User: A histidine sits among lysines and arginines on one face of MalR, a putative regulatory protein from Fusobacterium mortiferum. What suits a minibinder to this surface?

Target: MIDLERKNKYKCSIEYTLSFMGGKWKPIILWHLGTEGIHRYGELKRKLDGITHKMLAQQLKELADDNLIIRKEYPQVPPKVEYSITEKGMGLMEILNLMHKWGQEN

Starting binder: SIEEKAEEALEKIDSFFELIEKIREKYAPVMSESIEKALKEMEAFLDELEDTLSDAWLVLSAGAFTEDSIDDLMEALDKRKAEYQQ

In silico complex, binder last:
């Protein structure tokens, strides 16, 4: 389902795409989840050198709100919370793979 | 605020993970199985706290923590970290 109100806010489709995955951290979070699978909060924090806890929590909330990742809480003792990429989020992986290839070659 | 205290507690947990890694790096060639098991158990506990605290300072579980309970948690973390530094 395409959110036409959100899409119509942008004249350029690249701007629309960046509204989902732009910035320093969101592409990197999606990369780890898409290539390495399910992560706990702390595992992501330790892979994202220099990110603050406040920034990571905010980035994860925004990605989940955009349906690019899923936050799953397990009702166990002690509780466990996992983050995983969605089918919609996996749709961005082709772009991220190309970014990765460029970074390896330059 | 509860948000500020939760962030402070998470930063203390970061410091604890860093200490554990320093212990592993310094003593890896001579690390006993019992010491490694204790480090892994502490890491599992810290992971559980991170999950809980990241949830608590977000709106999703606002009733699960008070500023006083987070202060108690931070004090307990400081005590256990000091044990590992010895």
């Amino acid at each position: 389902m395409i959110d036409l109100e959100r899409k119509n806010k942008y004249k350029c489709s690249i701007e629309y795409t960046l509204s989902f995955m732009g910035g320093k951290w969101k592409p990197i979070i999606l990369w780890h989840l898409g290539t390495e699978g399910i992560h706990r909060y702390g595992e992501l924090k330790r892979k994202l050198d220099g990110i603050t806890h406040k920034m990571l929590a905010q980035q994860l909330k925004e990605l989940a709100d955009d349906n690019l990742i899923i936050r799953k809480e397990y009702p166990q003792v002690p509780p466990k919370v996992e983050y995983s990429i969605t089918e919609k989020g996996m749709g961005l992986m082709e772009i991220l793979n190309l970014m990765h290839k460029w970074g390896q070659e330059n | 605020s509860i948000e500020e205290k939760a962030e402070e507690a998470l930063e203390k947990i970061d410091s604890f993970f860093e200490l554990i890694e320093k212990i592993r790096e310094k003593y890896a060639p001579v690390m006993s199985e019992s010491i490694e098991k204790a480090l892994k158990e502490m890491e599992a506990f810290l992971d559980e706290l991170e999950d809980t605290l990241s949830d608590a300072w977000l709106v999703l579980s606002a009733g699960a923590f008070t500023e006083d309970s987070i202060d108690d948690l931070m004090e307990a973390l400081d005590k256990r970290k000091a044990e590992y530094q010895q």

Expert: Comparing each design with the current lead, the best design so far, offers clues. All structures and binding effects here are computed rather than measured, so they may be mistaken.

User: What does Phe17Tyr/Trp57Phe do to the starting binder?

Expert: Predicted affinity rises, and this design becomes the current lead. The starting binder has no reliable placement, but now Tyr17 in helix 1 rests against target Arg46, while Phe57 in helix 2 meets target His53, Lys54 and Ala57. The added hydroxyl or the smaller ring may fit better, though their effects cannot be separated.

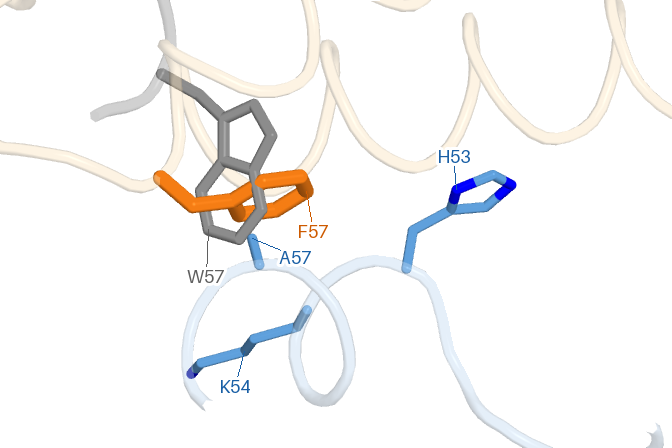
Trp57Phe beside target His53, Lys54 and Ala57, with the old side chain gray, the new one orange and target residues blue. Only one of the repeated predictions is pictured each time, with dashes for its possible hydrogen bonds; a bond that most other predictions lack is treated as absent in the text.

User: How about Asp51Thr/Ser54Asp in helix 2?

Expert: The pair is expected to hurt. In the current lead, Asp51 forms a salt bridge with target Arg40 and a hydrogen bond to the backbone of target Val81, while Ser54 touches target Tyr41. The new design has no dependable pose, perhaps because threonine cannot supply the charge that pairs with arginine.

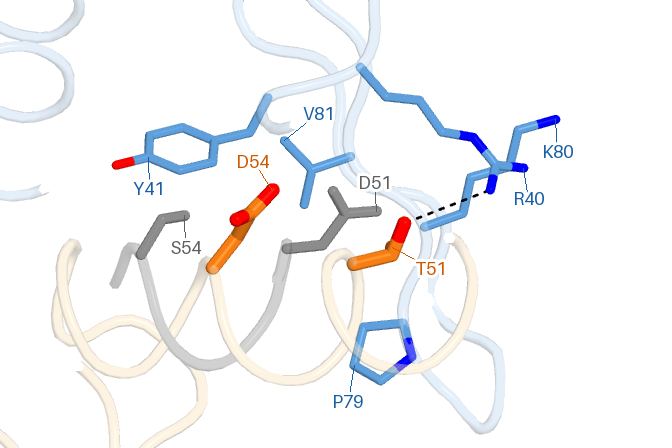
Asp51Thr/Ser54Asp with target Arg40, Tyr41 and Val81.

User: And Asp51Trp/Phe57Tyr?

Expert: Predicted affinity falls, and the binder's placement becomes uncertain. Tryptophan puts a bulky, neutral ring where aspartate pairs with target Arg40. The hydroxyl added to binder Phe57, which lies against target Ala57, could also contribute.

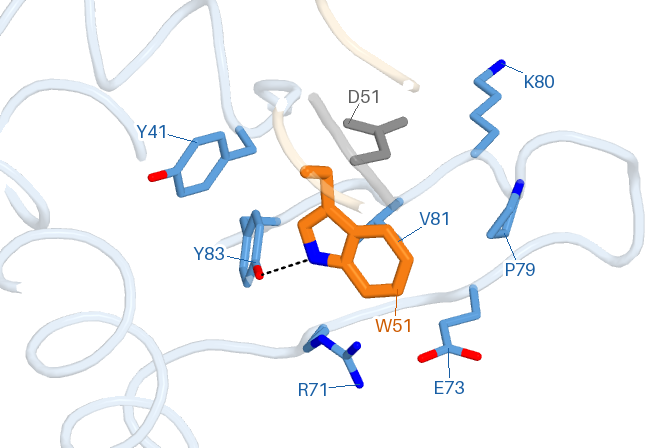
Asp51Trp among target Tyr41, Arg71 and Val81.

User: What happens with Tyr17Arg/Phe57Glu?

Expert: It lowers predicted affinity, and no clear pose emerges. The rings that meet target Arg46 and the patch around target His53 both give way to charged side chains. That probably costs packing, and the new arginine may repel Arg46.

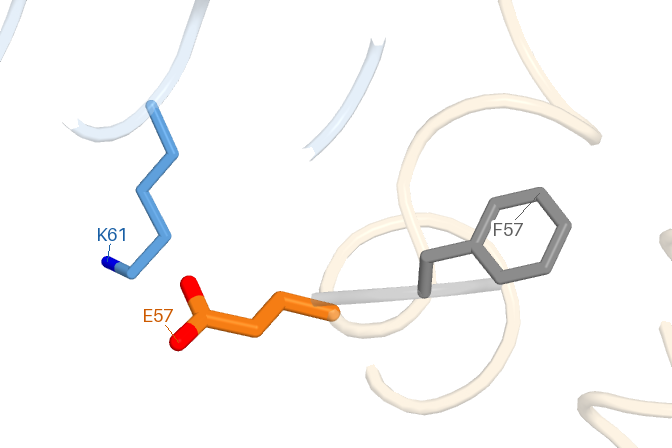
Phe57Glu near target Lys61, with the old binder overlaid on the new pose.

User: What about Tyr17Trp/Asp51Tyr?

Expert: This is expected to hurt too, leaving the docking unresolved. Binder position 17 stays aromatic but may grow too large beside target Arg46, while position 51 again loses the charge that complements target Arg40.

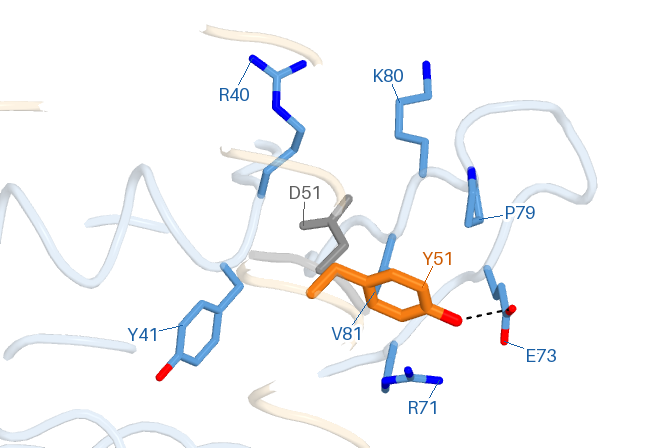
Asp51Tyr with target Arg40, Tyr41 and Val81.

User: How does Leu10Lys/Tyr17Arg in helix 1 fare?

Expert: Predicted affinity falls sharply. Binder Leu10 and Tyr17 ordinarily lean on target His53 and Arg46, respectively, but this design cannot be placed with confidence. Extra positive charge plausibly suits such a basic surface poorly.

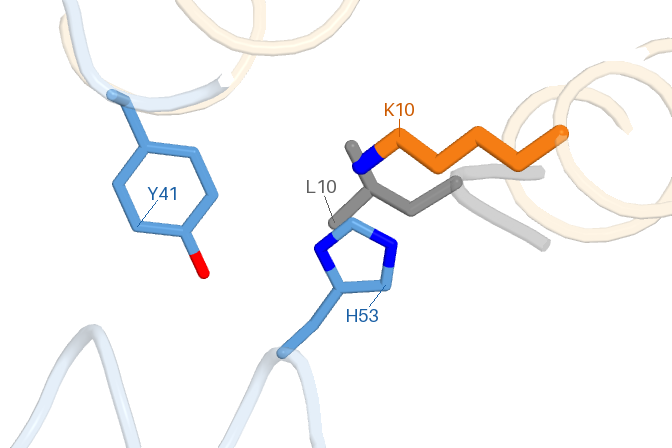
Leu10Lys beside target Tyr41 and His53.

User: What does Glu48Ile/Asp55Gln do in helix 2?

Expert: Predicted affinity is about unchanged, so the current lead stays. Binder Glu48 touches target Pro78 and Pro79, whereas isoleucine reaches only Pro78. Gln55 still touches target Arg71 but gives up aspartate's salt bridge to it, while relieving a like-charge encounter with target Glu73. Elsewhere, binder Leu58 gains contact with Arg71, and binder Phe57 leaves target His53. These gains and losses may cancel.

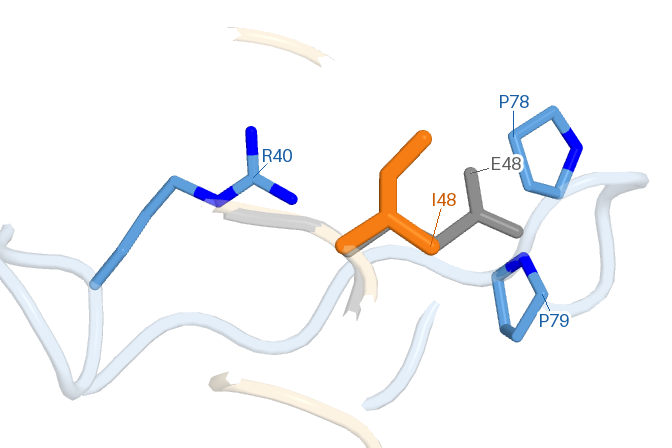
Glu48Ile with target Arg40, Pro78 and Pro79.

User: And Glu4Asp/Asp47Glu?

Expert: A slight rise in predicted affinity makes this the current lead. Binder position 4, in helix 1, has no consistent target contact in either form. In helix 2, Asp47 pairs with target Arg46, whereas the longer Glu47 lies against target Arg40 and forms its salt bridge there. That switch may outweigh sitting near the negative charge of target Glu43.

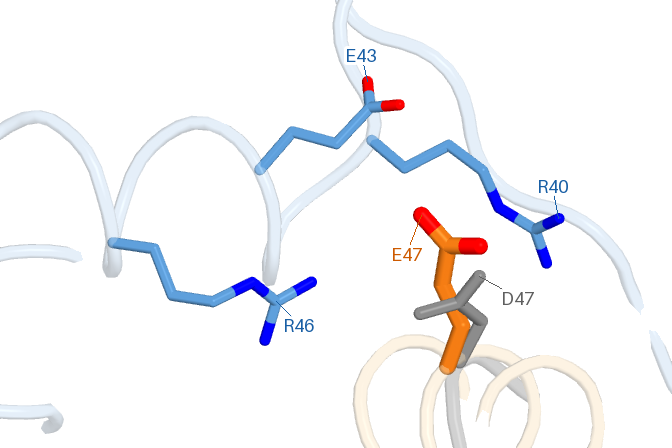
Asp47Glu among target Arg40, Glu43 and Arg46.

User: What comes of Glu47Gln/Ser54Tyr?

Expert: It is expected to hurt, and the pose becomes unreliable. Glutamine lacks the charge for the salt bridge to target Arg40, and tyrosine may crowd the spot where the small serine meets target Tyr41.

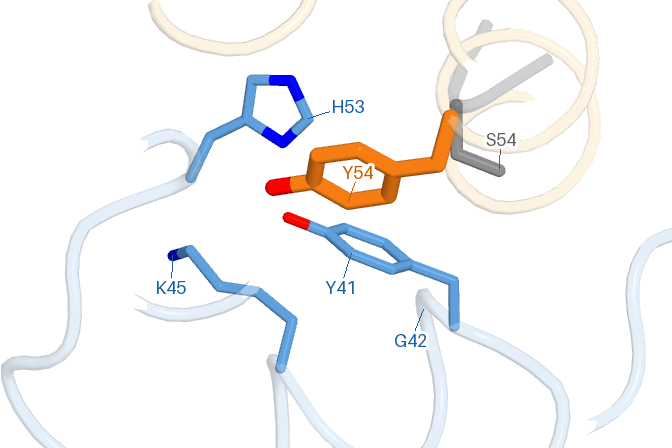
Ser54Tyr near target Tyr41, Lys45 and His53, with the old binder overlaid on the new pose.

User: How about Ile35Leu/Leu58Phe in helix 2?

Expert: Predicted affinity holds roughly steady, and the pair is not carried forward. Neither residue at binder position 35 has a lasting target contact. Binder Leu58 touches target Lys61 and Arg71, while phenylalanine keeps Lys61 and trades Arg71 for target Ala57 and Gln58. Binder Asp55 also loses its closeness to target Glu73, with no evident net benefit.

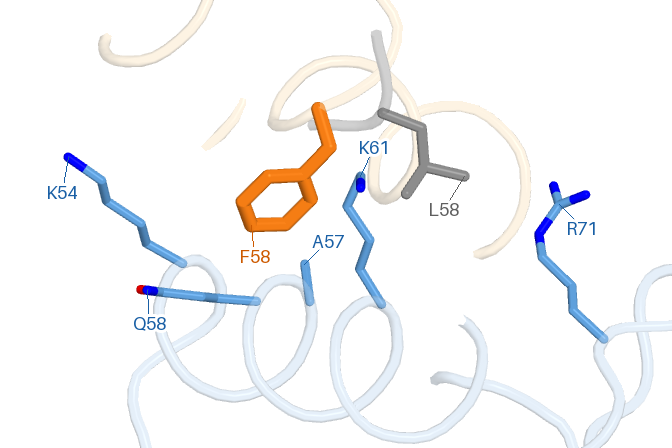
Leu58Phe with target Ala57, Gln58, Lys61 and Arg71.

User: What is the effect of Glu48Leu/Glu50Asp?

Expert: Predicted affinity drops steeply. In helix 2 of the current lead, Glu48 rests on target Pro78 and Glu50 forms a salt bridge with target Arg46, but the new design has no trustworthy placement. Aspartate keeps the charge yet is one carbon shorter, so it may fail to reach the arginine. The earlier design with isoleucine at position 48 holds its ground, which points toward position 50 without clearing the leucine.

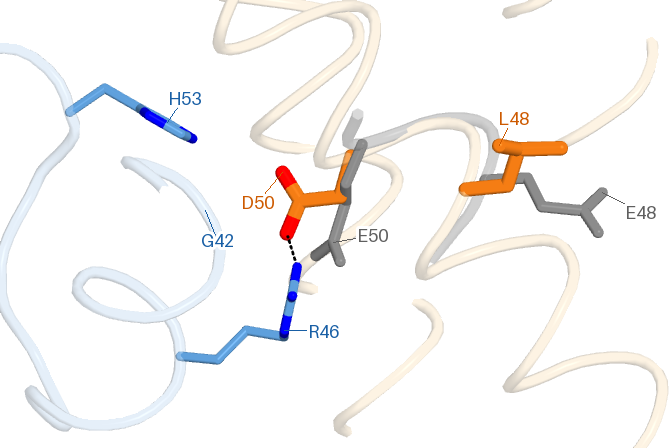
Glu48Leu/Glu50Asp with target Gly42, Arg46 and His53, with the old binder overlaid on the new pose.

User: And Ile35Leu/Lys81Met?

Expert: This design is expected to help slightly and becomes the current lead. Neither binder position 35 nor position 81, in helix 3, steadily touches the target before or after, so the contacts do not explain the gain.

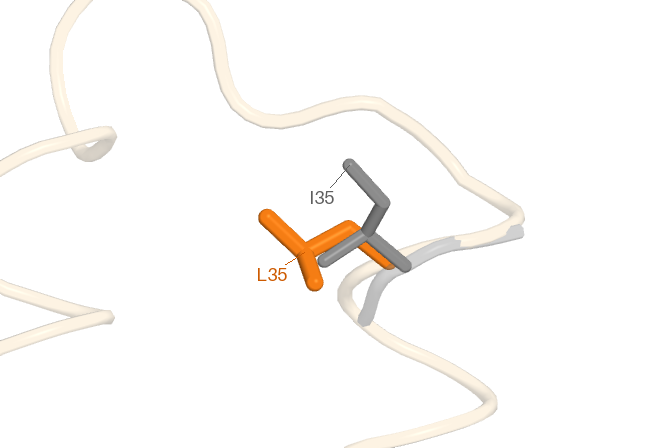
Ile35Leu, with no target residue near enough to draw.

User: What does Thr52Ala/Leu58Phe do?

Expert: Predicted affinity rises a little, and both substitutions join the current lead. Binder position 52, in helix 2, only grazes target Pro79 either way. This time Phe58 keeps leucine's contacts with target Lys61 and Arg71 and also reaches target Leu60 and Tyr83. The ring may fill that space better, but it sits differently in the earlier design with no net gain, so any benefit seems to depend on context.

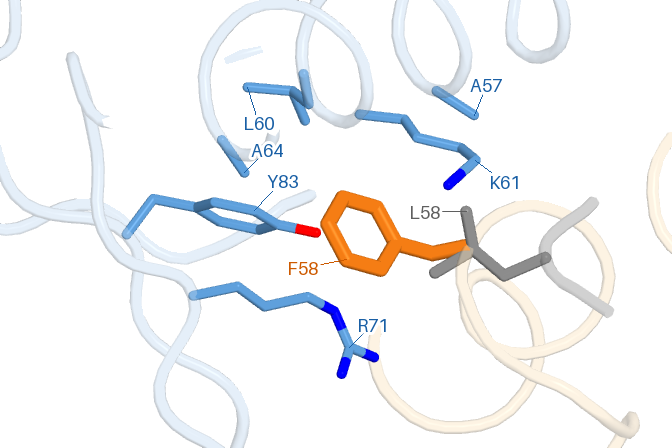
Leu58Phe among target Leu60, Lys61, Arg71 and Tyr83.

User: How does Glu47Gln/Glu48Trp fare?

Expert: It is expected to hurt badly, and the binder no longer settles into a clear position. Glutamine again removes the charge that pairs with target Arg40. Tryptophan may also be too bulky where binder Glu48 meets Pro78 in a target loop, so either substitution could be responsible.

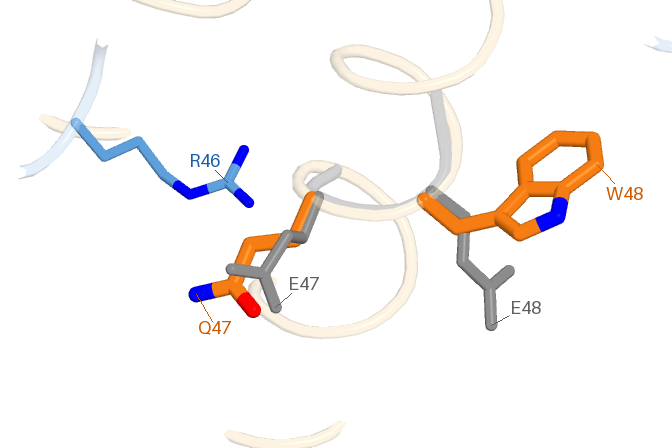
Glu47Gln/Glu48Trp near target Arg46, with the old binder overlaid on the new pose.

User: What about Leu10Lys/Tyr17Arg again, now on this current lead?

Expert: Once more predicted affinity falls a long way. Binder Leu10 and Tyr17 still meet target His53 and Arg46 beforehand, and replacing them leaves the pose in doubt. The intervening substitutions do not rescue the pair, which fits the idea that this face of helix 1 needs its packing and tolerates positive charge poorly.

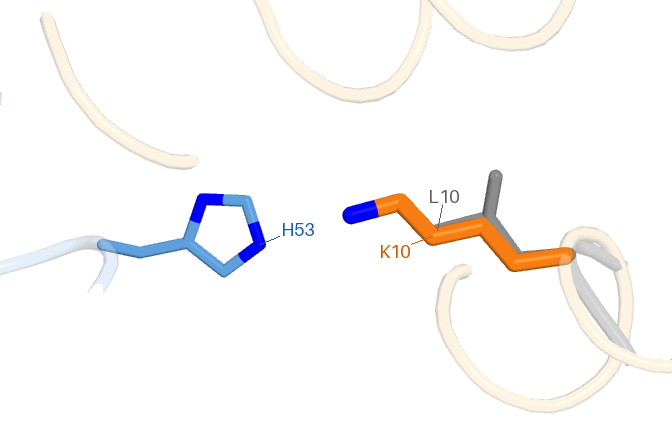
Leu10Lys near target His53, with the old binder overlaid on the new pose.

User: What happens with Asp14Ser/Glu50Tyr?

Expert: There is a large fall in predicted affinity. In the current lead, Asp14 in helix 1 forms a salt bridge with target Lys45 and both touches and hydrogen-bonds to target His53, while Glu50 pairs with target Arg46. Neither replacement is charged, and losing two salt bridges at once may be why the design cannot be reliably placed.

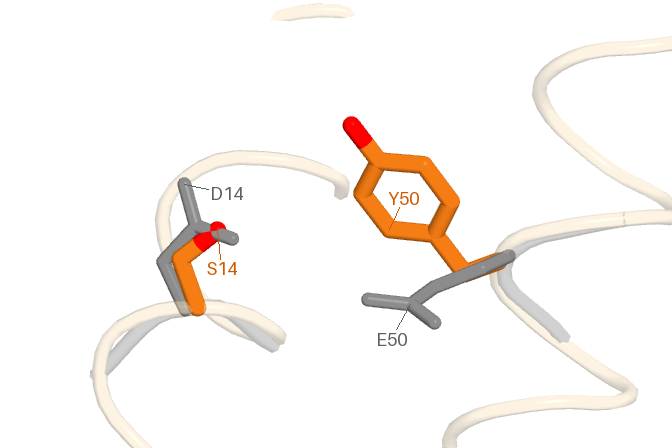
Asp14Ser/Glu50Tyr, with the old binder overlaid on the new pose and no target residue near enough to draw.

User: And Tyr17Gln/Ala52Met?

Expert: The pair is expected to hurt. Methionine makes fuller contact with target Pro79 than alanine does, but glutamine only brushes target Arg46, where tyrosine lies against it. Binder Asp4 and Glu7, which both form salt bridges with target Lys54 in the current lead, lose those contacts too. An aromatic ring offers arginine a broad, flat surface, so removing it may loosen helix 1 by more than the methionine repays.

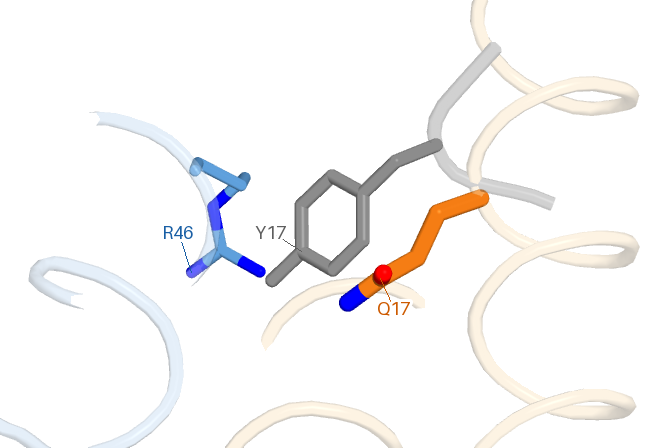
Tyr17Gln beside target Arg46.

User: What comes of Leu60Gly/Met74Ile?

Expert: Predicted affinity rises, making this the current lead. Binder position 60 lies in a loop and position 74 in helix 3, and neither has a persistent target contact before or after, so the contacts offer no explanation. Glycine might ease the turn, or isoleucine might alter packing between the helices, but both ideas are conjecture.

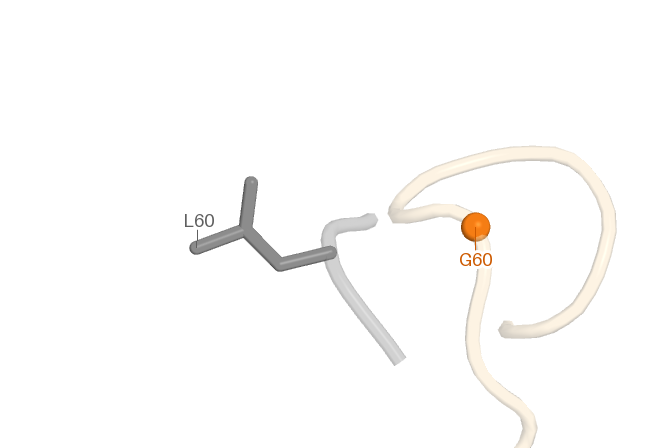
Leu60Gly, with the old binder overlaid on the new pose and no target residue near enough to draw.

User: Which design comes out best overall?

Expert: That last one, with predicted affinity far above the starting binder's, although its modelled interface carries only moderate confidence. It accumulates Glu4Asp/Phe17Tyr/Ile35Leu/Asp47Glu/Thr52Ala/Trp57Phe/Leu58Phe/Leu60Gly/Met74Ile/Lys81Met.

Final binder: SIEDKAEEALEKIDSFYELIEKIREKYAPVMSESLEKALKEMEAFLEELEDALSDAFFVGSAGAFTEDSIDDLIEALDKRMAEYQQ

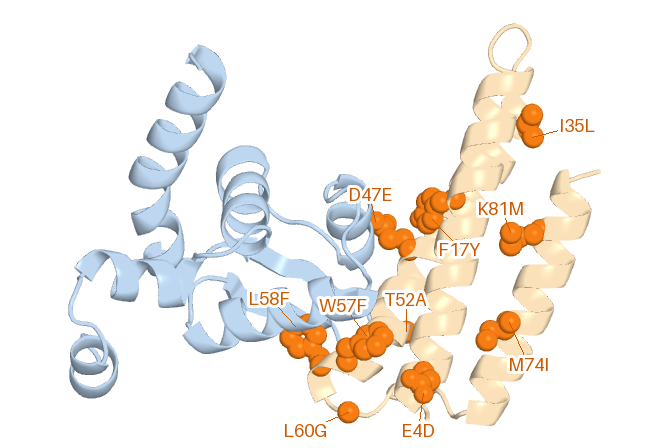
The whole final complex, with the target pale blue, the binder pale orange and side chains that differ from the start as orange spheres.

User: So what does this target want from a binder?

Expert: The predictions favor acidic side chains placed to reach its basic ones. Binder Asp14 pairs with target Lys45, Glu47 and Asp51 with target Arg40, and Glu50 with target Arg46. Length seems to matter as well as charge, with glutamate favored over aspartate at positions 47 and 50. The bridge from binder Asp55 to target Arg71 looks more dispensable, perhaps because target Glu73 is close by.

Around those charges, the predictions favor uncharged packing: binder Leu10 on target His53, Tyr17 on target Arg46, to which it also hydrogen-bonds in the final design, and Phe57 on target Ala57. Binder Phe58 may add something when it reaches target Leu60 and Tyr83. Small residues appear to suit binder positions 52 and 54, beside target Pro79 and Tyr41.

They disfavor positive charge at binder positions 10 and 17, neutral replacements for the acids at 14, 47, 50 and 51, and bulky rings at 48, 51 and 54. Since every design changes two residues together, each of these single-position preferences remains an inference.